Designing an antibody Fv against the sulfurtransferase TusD

The binder covers a patch of TusD from Litorivicinus lipolyticus where helices, strands and their connecting loops lie beside the N-terminus. This surface mixes small nonpolar side chains with polar and charged ones and exposed backbone.

Target sequence: MKPYSLLISHESDATALDIARAMQATHQGLYRLFFFQAGVSQLNTNCYPTAGQSMAEQWSDFFAATQVDALACVTSALARGVLDTTQATKLGRHPTLCAGAALGGLGQLADAYEHSRVVHIK

Starting heavy and light chains: VH: EVQLVESGGGLVQPGGSLRLSCVASGFDFIIHTMNWVRQAPGKGLEWLSYILQSGSRIYYADSVKGRFTISRDNAKNSMYLQMNSLRAEDTAVYYCVRSEFHFAGDRGGVILDSWGQGTLVTVSS VL: DIVMTQSPLSLPVTPGEPASISCRSSQSLLKGGRILLDWYLQKPGQSPQLLIYLASNRASGVPDRFSGSGSGTDFTLKISRVEAEDVGVYYCMQTLGPYTFGQGTRLEIK

Co-folded model of the target and the binder:
Amino acid sequence: MKPYSLLISHESDATALDIARAMQATHQGLYRLFFFQAGVSQLNTNCYPTAGQSMAEQWSDFFAATQVDALACVTSALARGVLDTTQATKLGRHPTLCAGAALGGLGQLADAYEHSRVVHIK
Amino acid sequence: EVQLVESGGGLVQPGGSLRLSCVASGFDFIIHTMNWVRQAPGKGLEWLSYILQSGSRIYYADSVKGRFTISRDNAKNSMYLQMNSLRAEDTAVYYCVRSEFHFAGDRGGVILDSWGQGTLVTVSS
Amino acid sequence: DIVMTQSPLSLPVTPGEPASISCRSSQSLLKGGRILLDWYLQKPGQSPQLLIYLASNRASGVPDRFSGSGSGTDFTLKISRVEAEDVGVYYCMQTLGPYTFGQGTRLEIK
């Protein structure tokens, strides 16, 4: 049975993280988490939390614990100021992408569709 | 039922190259981070590298960075280690190792839980 | 790199008696409520096998005479009653940074 992947395009709540945790707990395994459009903002370390941990901190804890392959669409990320160290250096900015995620392209989303069952969290 | 079988070891001169292979079976290879670990004769264990599920991210120990390249072919349930510029201190048994998430209460972590039998690489003139 | 230091490096034990192996890290291994320290046993002629993960959790199939404890930088593996099958080399390993192992403790029956 193919593993699952999540395509995450919604900003600002723990729905996708709760689903990822549940999939991990059921032993179905996760192939890839792909953050797209507004979803990349969940990985921005500069987002102000309303209470408790930021979404970026929560995701980073999950990535560290699971080593899941977590990618943010490079186009969506750049448009929203979500920068890895490489892009931040090129642009004379500070990195804002949380630890444990990397920037990726739509080819890696296509790869997820080929090798897994993709669930879109909008 | 988890099986990891390494191959490709042998005798090579300093400065030479070898390519190691690991074939996996008995589990869903594509959802696991994979590792190479080595053990020099009569010595301890040294972690060398891991590669995430898709191969998109790779990490190396400083001792092999720039000389060794890890890769995987998920269609063949296989992982590889290309070793270049070999030195006498690279003489070791090389292990293919699977990472797996293990629960500890409501927390957990990724653990090196399954090890192959190893393949011997000897670097000698 | 995080340095892992084991003691003793050689541990002769009479069967039925307890054994204790220490492991010390060059920095704290506590992160996110987890203690990133694992223990492995390599029996003669075999590959290493997981014994204890995250400092104190026994791997599946590991007898309850094995226990792990510790926090911060100081860790201990205990065997309450050593059996002949426990012979081998014991390694601690940290996963906080690039993975590093202790030097190993060779447990032998005297």

All structures here are computer models, and every effect on binding is predicted from their interfaces, not measured. Numbering is sequential along each chain, not by an antibody scheme. Each variant is built on and compared with the reference, the best design so far.

1. Heavy-chain isoleucine 31, which rests on target Pro3, goes to arginine, and heavy-chain phenylalanine 103, against target Ala25, to tyrosine. In this variant, predicted recognition of the target is far poorer. No reliable bound structure emerges. Both mutations add polarity at nonpolar contacts, a plausible cost, though either could be responsible.

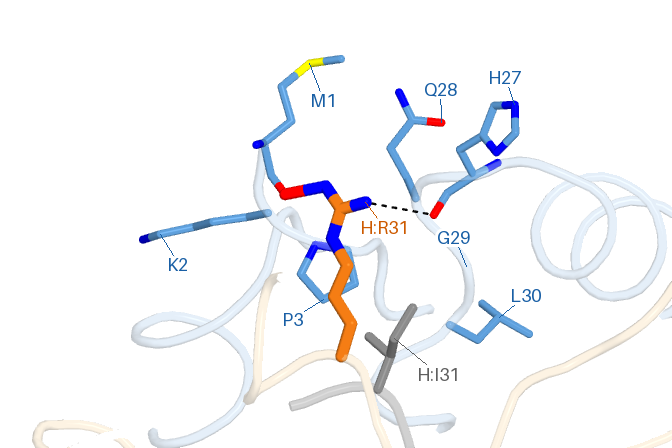
Heavy-chain isoleucine 31 to arginine near target Pro3, with the old side chain gray, the new one orange and target residues blue. Here and below, any dashes link polar atoms that lie close in one sampled model; the text counts only contacts that most of the models share.

2. Heavy-chain phenylalanine 101 to alanine is paired with heavy-chain valine 110 to tyrosine. Phe101 lies against target Gln24 and Thr66, while Val110 touches target Thr66 and Gln67 and shares a backbone hydrogen bond with target Ala65. Introduced into this binder, the pair is a major setback for predicted binding. The model cannot place the variant confidently. Alanine may leave a cavity, and tyrosine may crowd a close backbone contact.

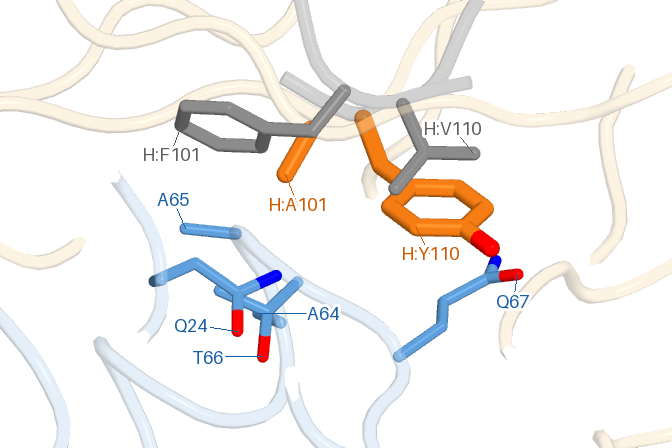
Heavy-chain phenylalanine 101 to alanine and valine 110 to tyrosine, near target Gln24 and Ala65 to Gln67.

3. Heavy-chain leucine 52 goes to isoleucine and heavy-chain serine 56 to aspartate. The leucine leans on target Asp69, and the serine hydrogen-bonds to it. The combination is a large predicted loss for binding, and leaves the complex uncertain. Repulsion between aspartates is a likely contributor, although isoleucine's different branching may also matter.

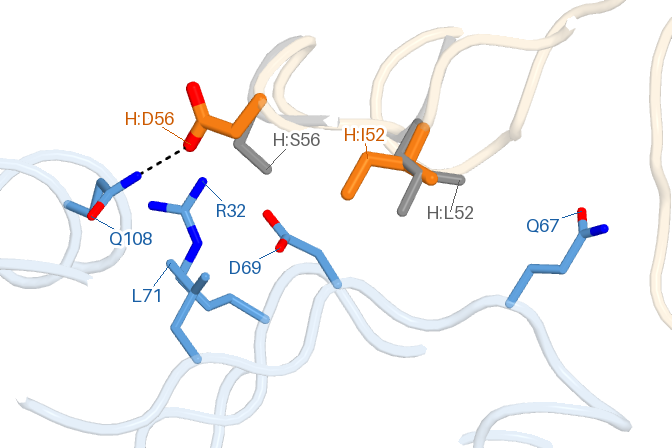
Heavy-chain leucine 52 to isoleucine and serine 56 to aspartate, near target Asp69.

4. Heavy-chain tyrosine 50, against target Gln67, goes to phenylalanine, and heavy-chain serine 54, hydrogen-bonded to target Arg32 and Asp69, to aspartate. Set against the reference, this variant is predicted to be a much weaker binder. Its placement is again unreliable. A carboxylate might suit Arg32 but repel Asp69, and the missing tyrosine hydroxyl cannot be ruled out.

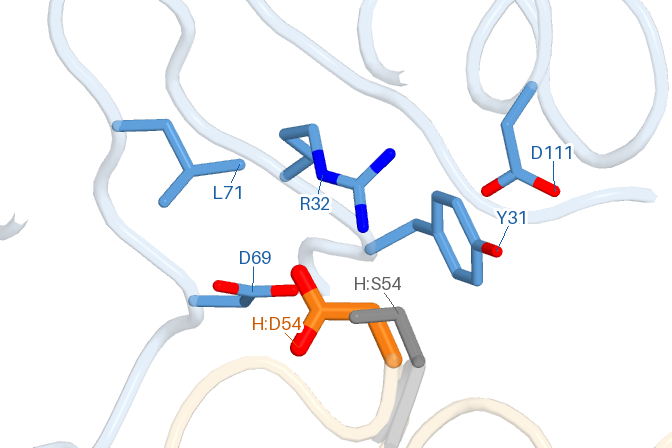
Heavy-chain serine 54 to aspartate, laid onto the reference pose near target Arg32 and Asp69.

5. Heavy-chain arginine 57 goes to glutamine and light-chain lysine 31 to arginine. Arg57 hydrogen-bonds to the target backbone at Val68 and Gly100 and touches target Ala102; Lys31 has no lasting contact. In this variant, predicted recognition is better, and both mutations enter the reference. Heavy-chain Gln57 bonds to the target backbone at Ala70 and Gly100, still touching Ala102. Light-chain Arg31 forms a salt bridge with target Asp61, bonds to the backbone of target Ser60 and meets target Ala64. The gain may come from this new anchor, from the amide's fit to exposed backbone, or both.

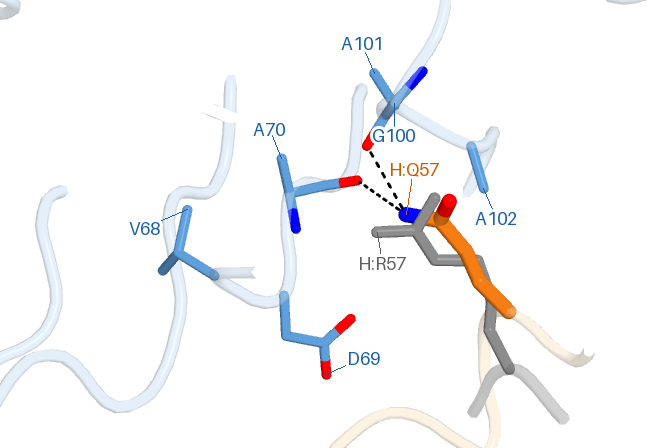
Heavy-chain arginine 57 to glutamine, near target Val68, Ala70, Gly100 and Ala102.

6. Heavy-chain serine 54, the partner of target Arg32 and Asp69, goes to glycine, and light-chain tyrosine 99, hydrogen-bonded to target Gln67, to histidine. Together they are an improvement for modelled binding and are carried forward. Heavy-chain Gly54 bonds to Asp69 through its backbone, while light-chain His99 only grazes Gln67. Asp69 also gains a hydrogen bond from heavy-chain Gln57 and loses the one from heavy-chain Ser56. Glycine may let the loop settle more comfortably, though its share of the gain is unknown.

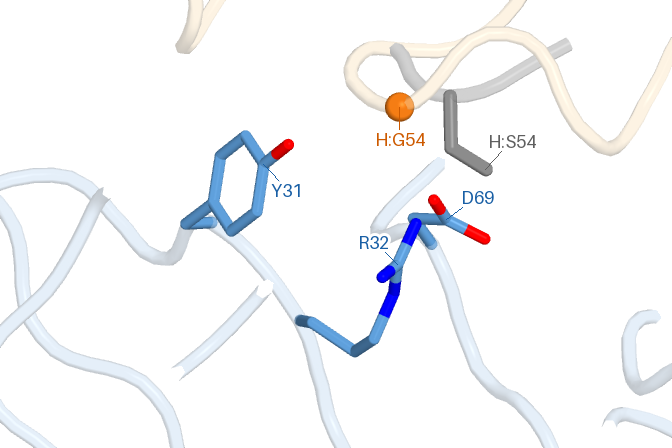
Heavy-chain serine 54 to glycine, near target Arg32 and Asp69.

7. Light-chain arginine 31, which touches target Ser60 and pairs with target Asp61, goes to glutamate. Light-chain leucine 96, just brushing target Ala64, goes to tyrosine. The pair is a severe loss for predicted binding. Glu31 brings negative charge close to Asp61, and Tyr96 finds no stable partner. Turning attraction into repulsion is the likeliest explanation.

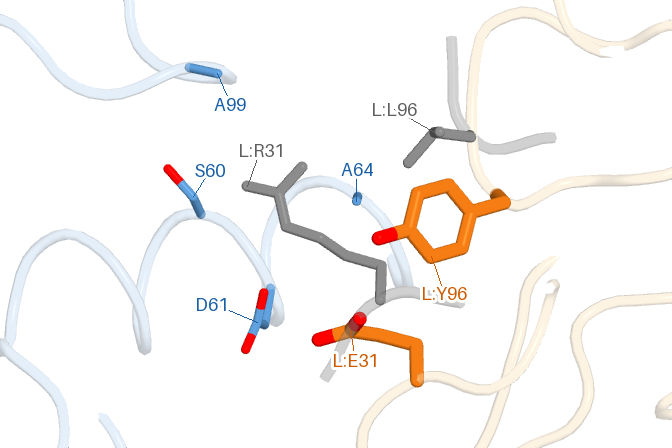
Light-chain arginine 31 to glutamate and leucine 96 to tyrosine, near target Ser60, Asp61 and Ala64.

8. Heavy-chain serine 56 goes to threonine and heavy-chain phenylalanine 103 to isoleucine. The serine now only skims target Arg32, Asp69, Leu71 and Gln108; the ring lies on target Gln24 and Ala25. This variant is predicted to be a stronger binder and becomes the reference. Thr56 remains marginal, while Ile103 sits against target Ala25 and His27. A compact, branched side chain may fit here better than a ring, but threonine could also contribute.

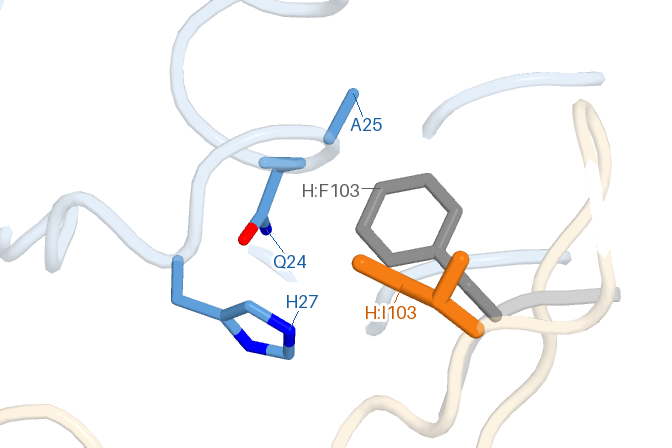
Heavy-chain phenylalanine 103 to isoleucine, near target Gln24, Ala25 and His27.

9. Heavy-chain aspartate 28, lightly touching target Met1 and Pro3, goes to methionine, and heavy-chain glycine 108, lightly touching target Ala65, to serine. Predicted recognition is much poorer. Neither new residue holds a contact. Heavy-chain Phe101 loses its packing on target Ala65 and Thr66, and heavy-chain Gln57 leaves target Leu71. Perhaps replacing the glycine reshapes CDR-H3, the loop carrying Phe101.

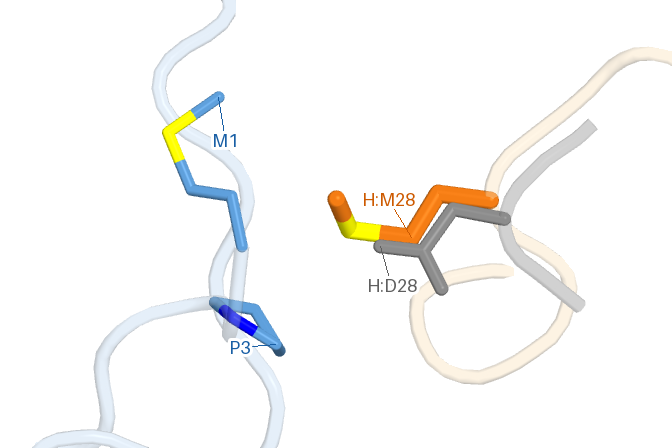
Heavy-chain aspartate 28 to methionine, near target Met1 and Pro3.

10. Heavy-chain aspartate 28 to methionine now accompanies heavy-chain isoleucine 31 to threonine; the isoleucine rests on target Pro3 and Gly29. Introduced together, they are a neutral change for predicted binding, and the reference stands. Met28 reaches Pro3, and Thr31 keeps the isoleucine's contacts, probably because it is similarly branched. The tolerance of methionine here points toward serine 108 as the problem in variant 9.

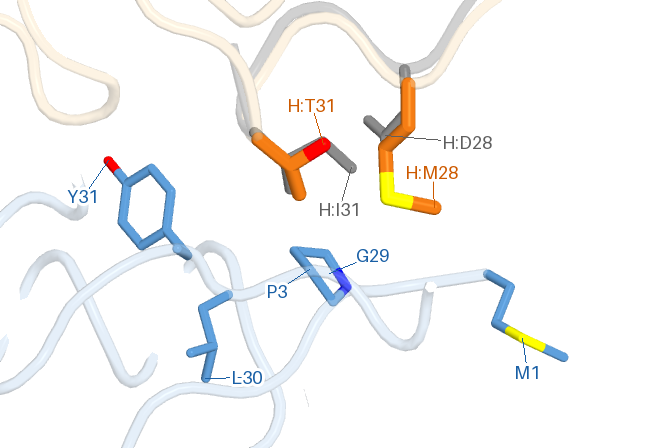
Heavy-chain aspartate 28 to methionine and isoleucine 31 to threonine, near target Pro3 and Gly29.

11. Heavy-chain glycine 109 goes to tyrosine and light-chain leucine 36 to isoleucine. The old residues make only glancing contact with target Ala65 and Ala64, respectively. The pair is a large loss for computed binding, with no dependable bound arrangement. A ring may lack room here, or the loop may need glycine's flexibility; the light-chain mutation is not tested separately.

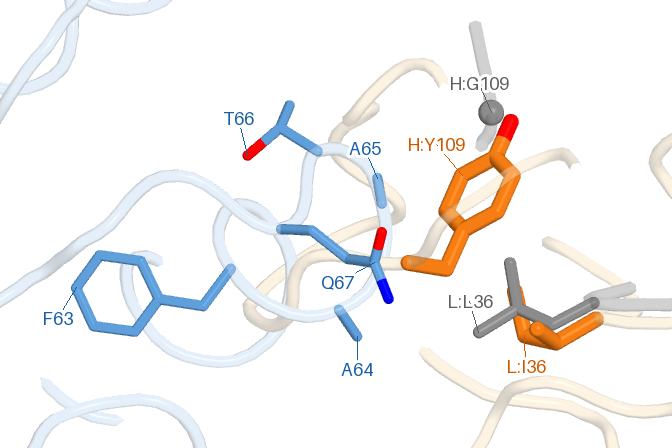
Heavy-chain glycine 109 to tyrosine and light-chain leucine 36 to isoleucine, laid onto the reference pose near target Ala64 and Ala65.

12. Heavy-chain threonine 33, against target Gln67, goes to tyrosine, and light-chain arginine 31, against target Ser60 and Asp61, to methionine. Beside the reference, this variant is expected to bind far more weakly. The model settles on no convincing complex. Methionine cannot form the salt bridge, and tyrosine may crowd Gln67.

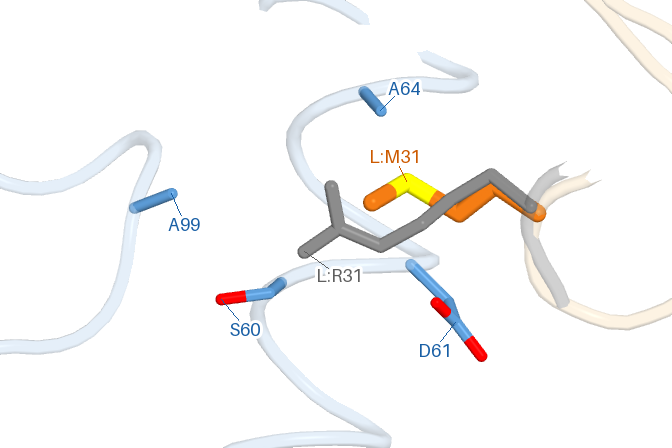
Light-chain arginine 31 to methionine, near target Ser60 and Asp61.

13. Heavy-chain glycine 108, at the edge of target Ala65, goes to proline, and light-chain arginine 34, packed against that alanine, to histidine. In this variant, predicted recognition is poorer. Pro108 meets target Thr66, but His34 makes no consistent contact, and heavy-chain Phe101 loses Ala65. As in variant 9, replacing the glycine may disturb the loop, while histidine may be too short to reach.

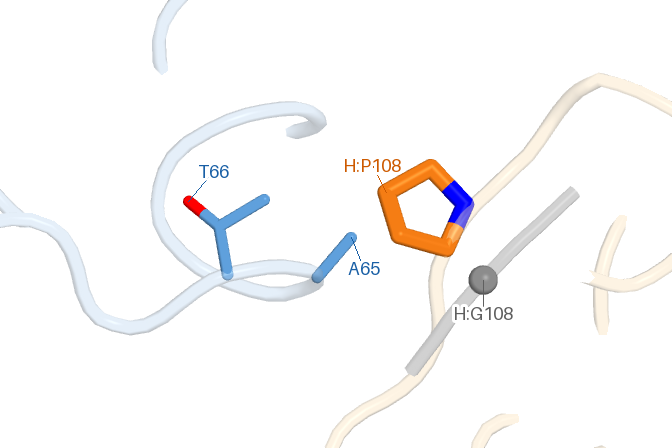
Heavy-chain glycine 108 to proline, near target Ala65 and Thr66.

14. Heavy-chain glycine 54, whose backbone bonds to target Asp69, goes to glutamine, and heavy-chain isoleucine 103, on target Ala25 and His27, to methionine. Together they are a setback for predicted binding. Gln54 hydrogen-bonds to target Asp111 and heavy-chain Thr56 to Asp69, but Met103 holds no contact. Heavy-chain Ile30, Thr33 and Gln53 also lose contacts with target Pro3, Gln67 and Leu30, respectively. The new bonds apparently fail to repay these losses.

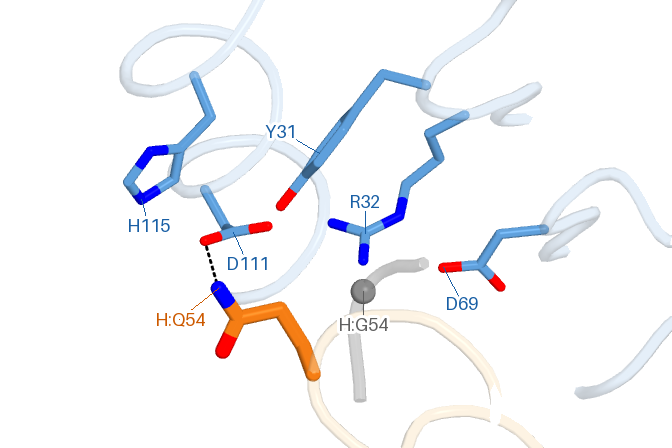
Heavy-chain glycine 54 to glutamine, near target Asp69 and Asp111.

15. Heavy-chain glutamine 53 goes to phenylalanine and heavy-chain isoleucine 103 to glutamine. Gln53 hydrogen-bonds to the target backbone at Leu30 and Asp69 and lies against target Tyr31; Ile103 covers target Ala25 and His27. The pair is a large predicted loss for binding. Phe53 packs against target Leu30, Tyr31, Val68 and Asp69 but cannot make those bonds, and Gln103 scarcely reaches Ala25. Heavy-chain Ser99 also loses its hydrogen bond to target Gln67. Both sites seem chemically mismatched: a ring faces polar backbone, and an amide faces a methyl group.

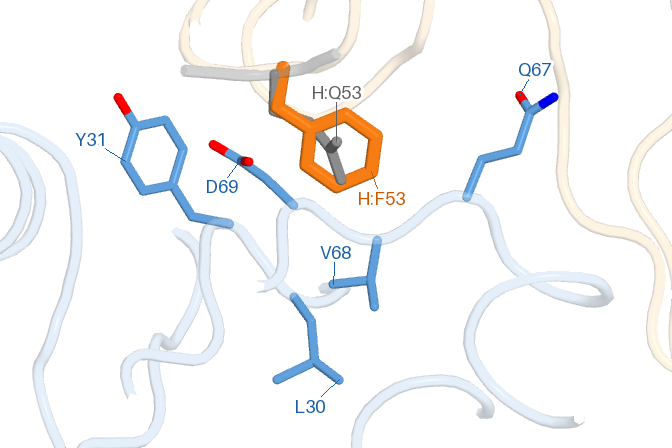
Heavy-chain glutamine 53 to phenylalanine, near target Leu30, Tyr31, Val68 and Asp69.

16. Heavy-chain glutamine 53, bonded to the target backbone at Leu30 and Asp69, goes to arginine, and light-chain glycine 32, just touching target Asp61, to tyrosine. Set against the reference, this variant is a weaker binder by prediction. Arg53 hydrogen-bonds to target Gln24 and the target backbone at Leu30, Thr66 and Gln67, while Tyr32 lies on target Glu57 and Asp61. Yet both heavy-chain Arg53 and Leu52 are out of contact with Asp69, and heavy-chain Ser99 gives up its bond to Gln67. The longer side chain may disrupt the fit around Asp69, though the contacts alone do not settle the cause.

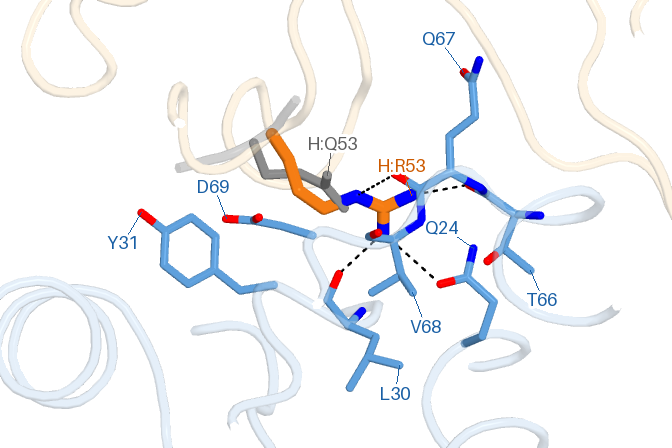
Heavy-chain glutamine 53 to arginine, near target Gln24, Leu30, Thr66, Gln67 and Asp69.

The best design overall is variant 8, which has a confidently modelled interface and is predicted to bind far better than the start. It carries heavy-chain Gly54, Thr56, Gln57 and Ile103, with light-chain Arg31 and His99.

Final sequences: VH: EVQLVESGGGLVQPGGSLRLSCVASGFDFIIHTMNWVRQAPGKGLEWLSYILQGGTQIYYADSVKGRFTISRDNAKNSMYLQMNSLRAEDTAVYYCVRSEFHIAGDRGGVILDSWGQGTLVTVSS VL: DIVMTQSPLSLPVTPGEPASISCRSSQSLLRGGRILLDWYLQKPGQSPQLLIYLASNRASGVPDRFSGSGSGTDFTLKISRVEAEDVGVYYCMQTLGPHTFGQGTRLEIK

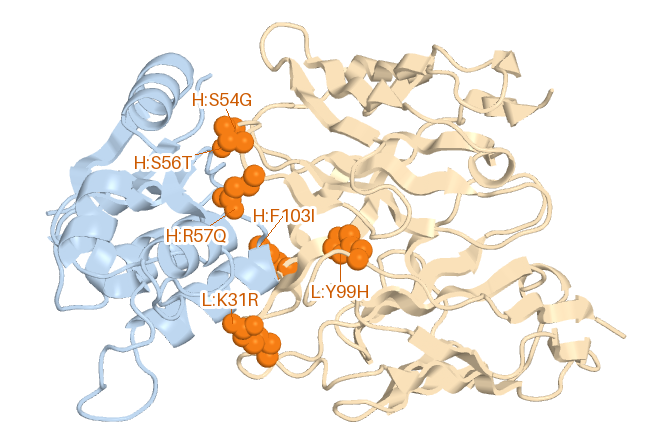
The final complex, with the target pale blue, the binder pale orange and side chains that differ from the start as orange spheres.

Because mutations come in pairs, preferences at single positions remain inferences. Around target Asp69 and the neighboring backbone, the predictions favor neutral hydrogen bonding: glutamine at heavy-chain 53 and 57 and glycine at 54, with Leu52 alongside. They favor arginine at light-chain 31, opposite target Asp61, and a branched nonpolar side chain at heavy-chain 103, against target Ala25 and His27.

The target's Ala65 to Gln67 stretch is held by heavy-chain Thr33, Ser99, Phe101 and Val110 and light-chain Arg34, and the predictions favor keeping these along with heavy-chain Gly108 and Gly109. Near target Pro3, heavy-chain Ile30 provides packing, and position 31 appears to accept isoleucine or threonine. The predictions argue against negative charge facing target Asp61 or Asp69, bulky replacements for small residues near target Ala65 to Gln67, and new contacts bought at the expense of the network around Asp69.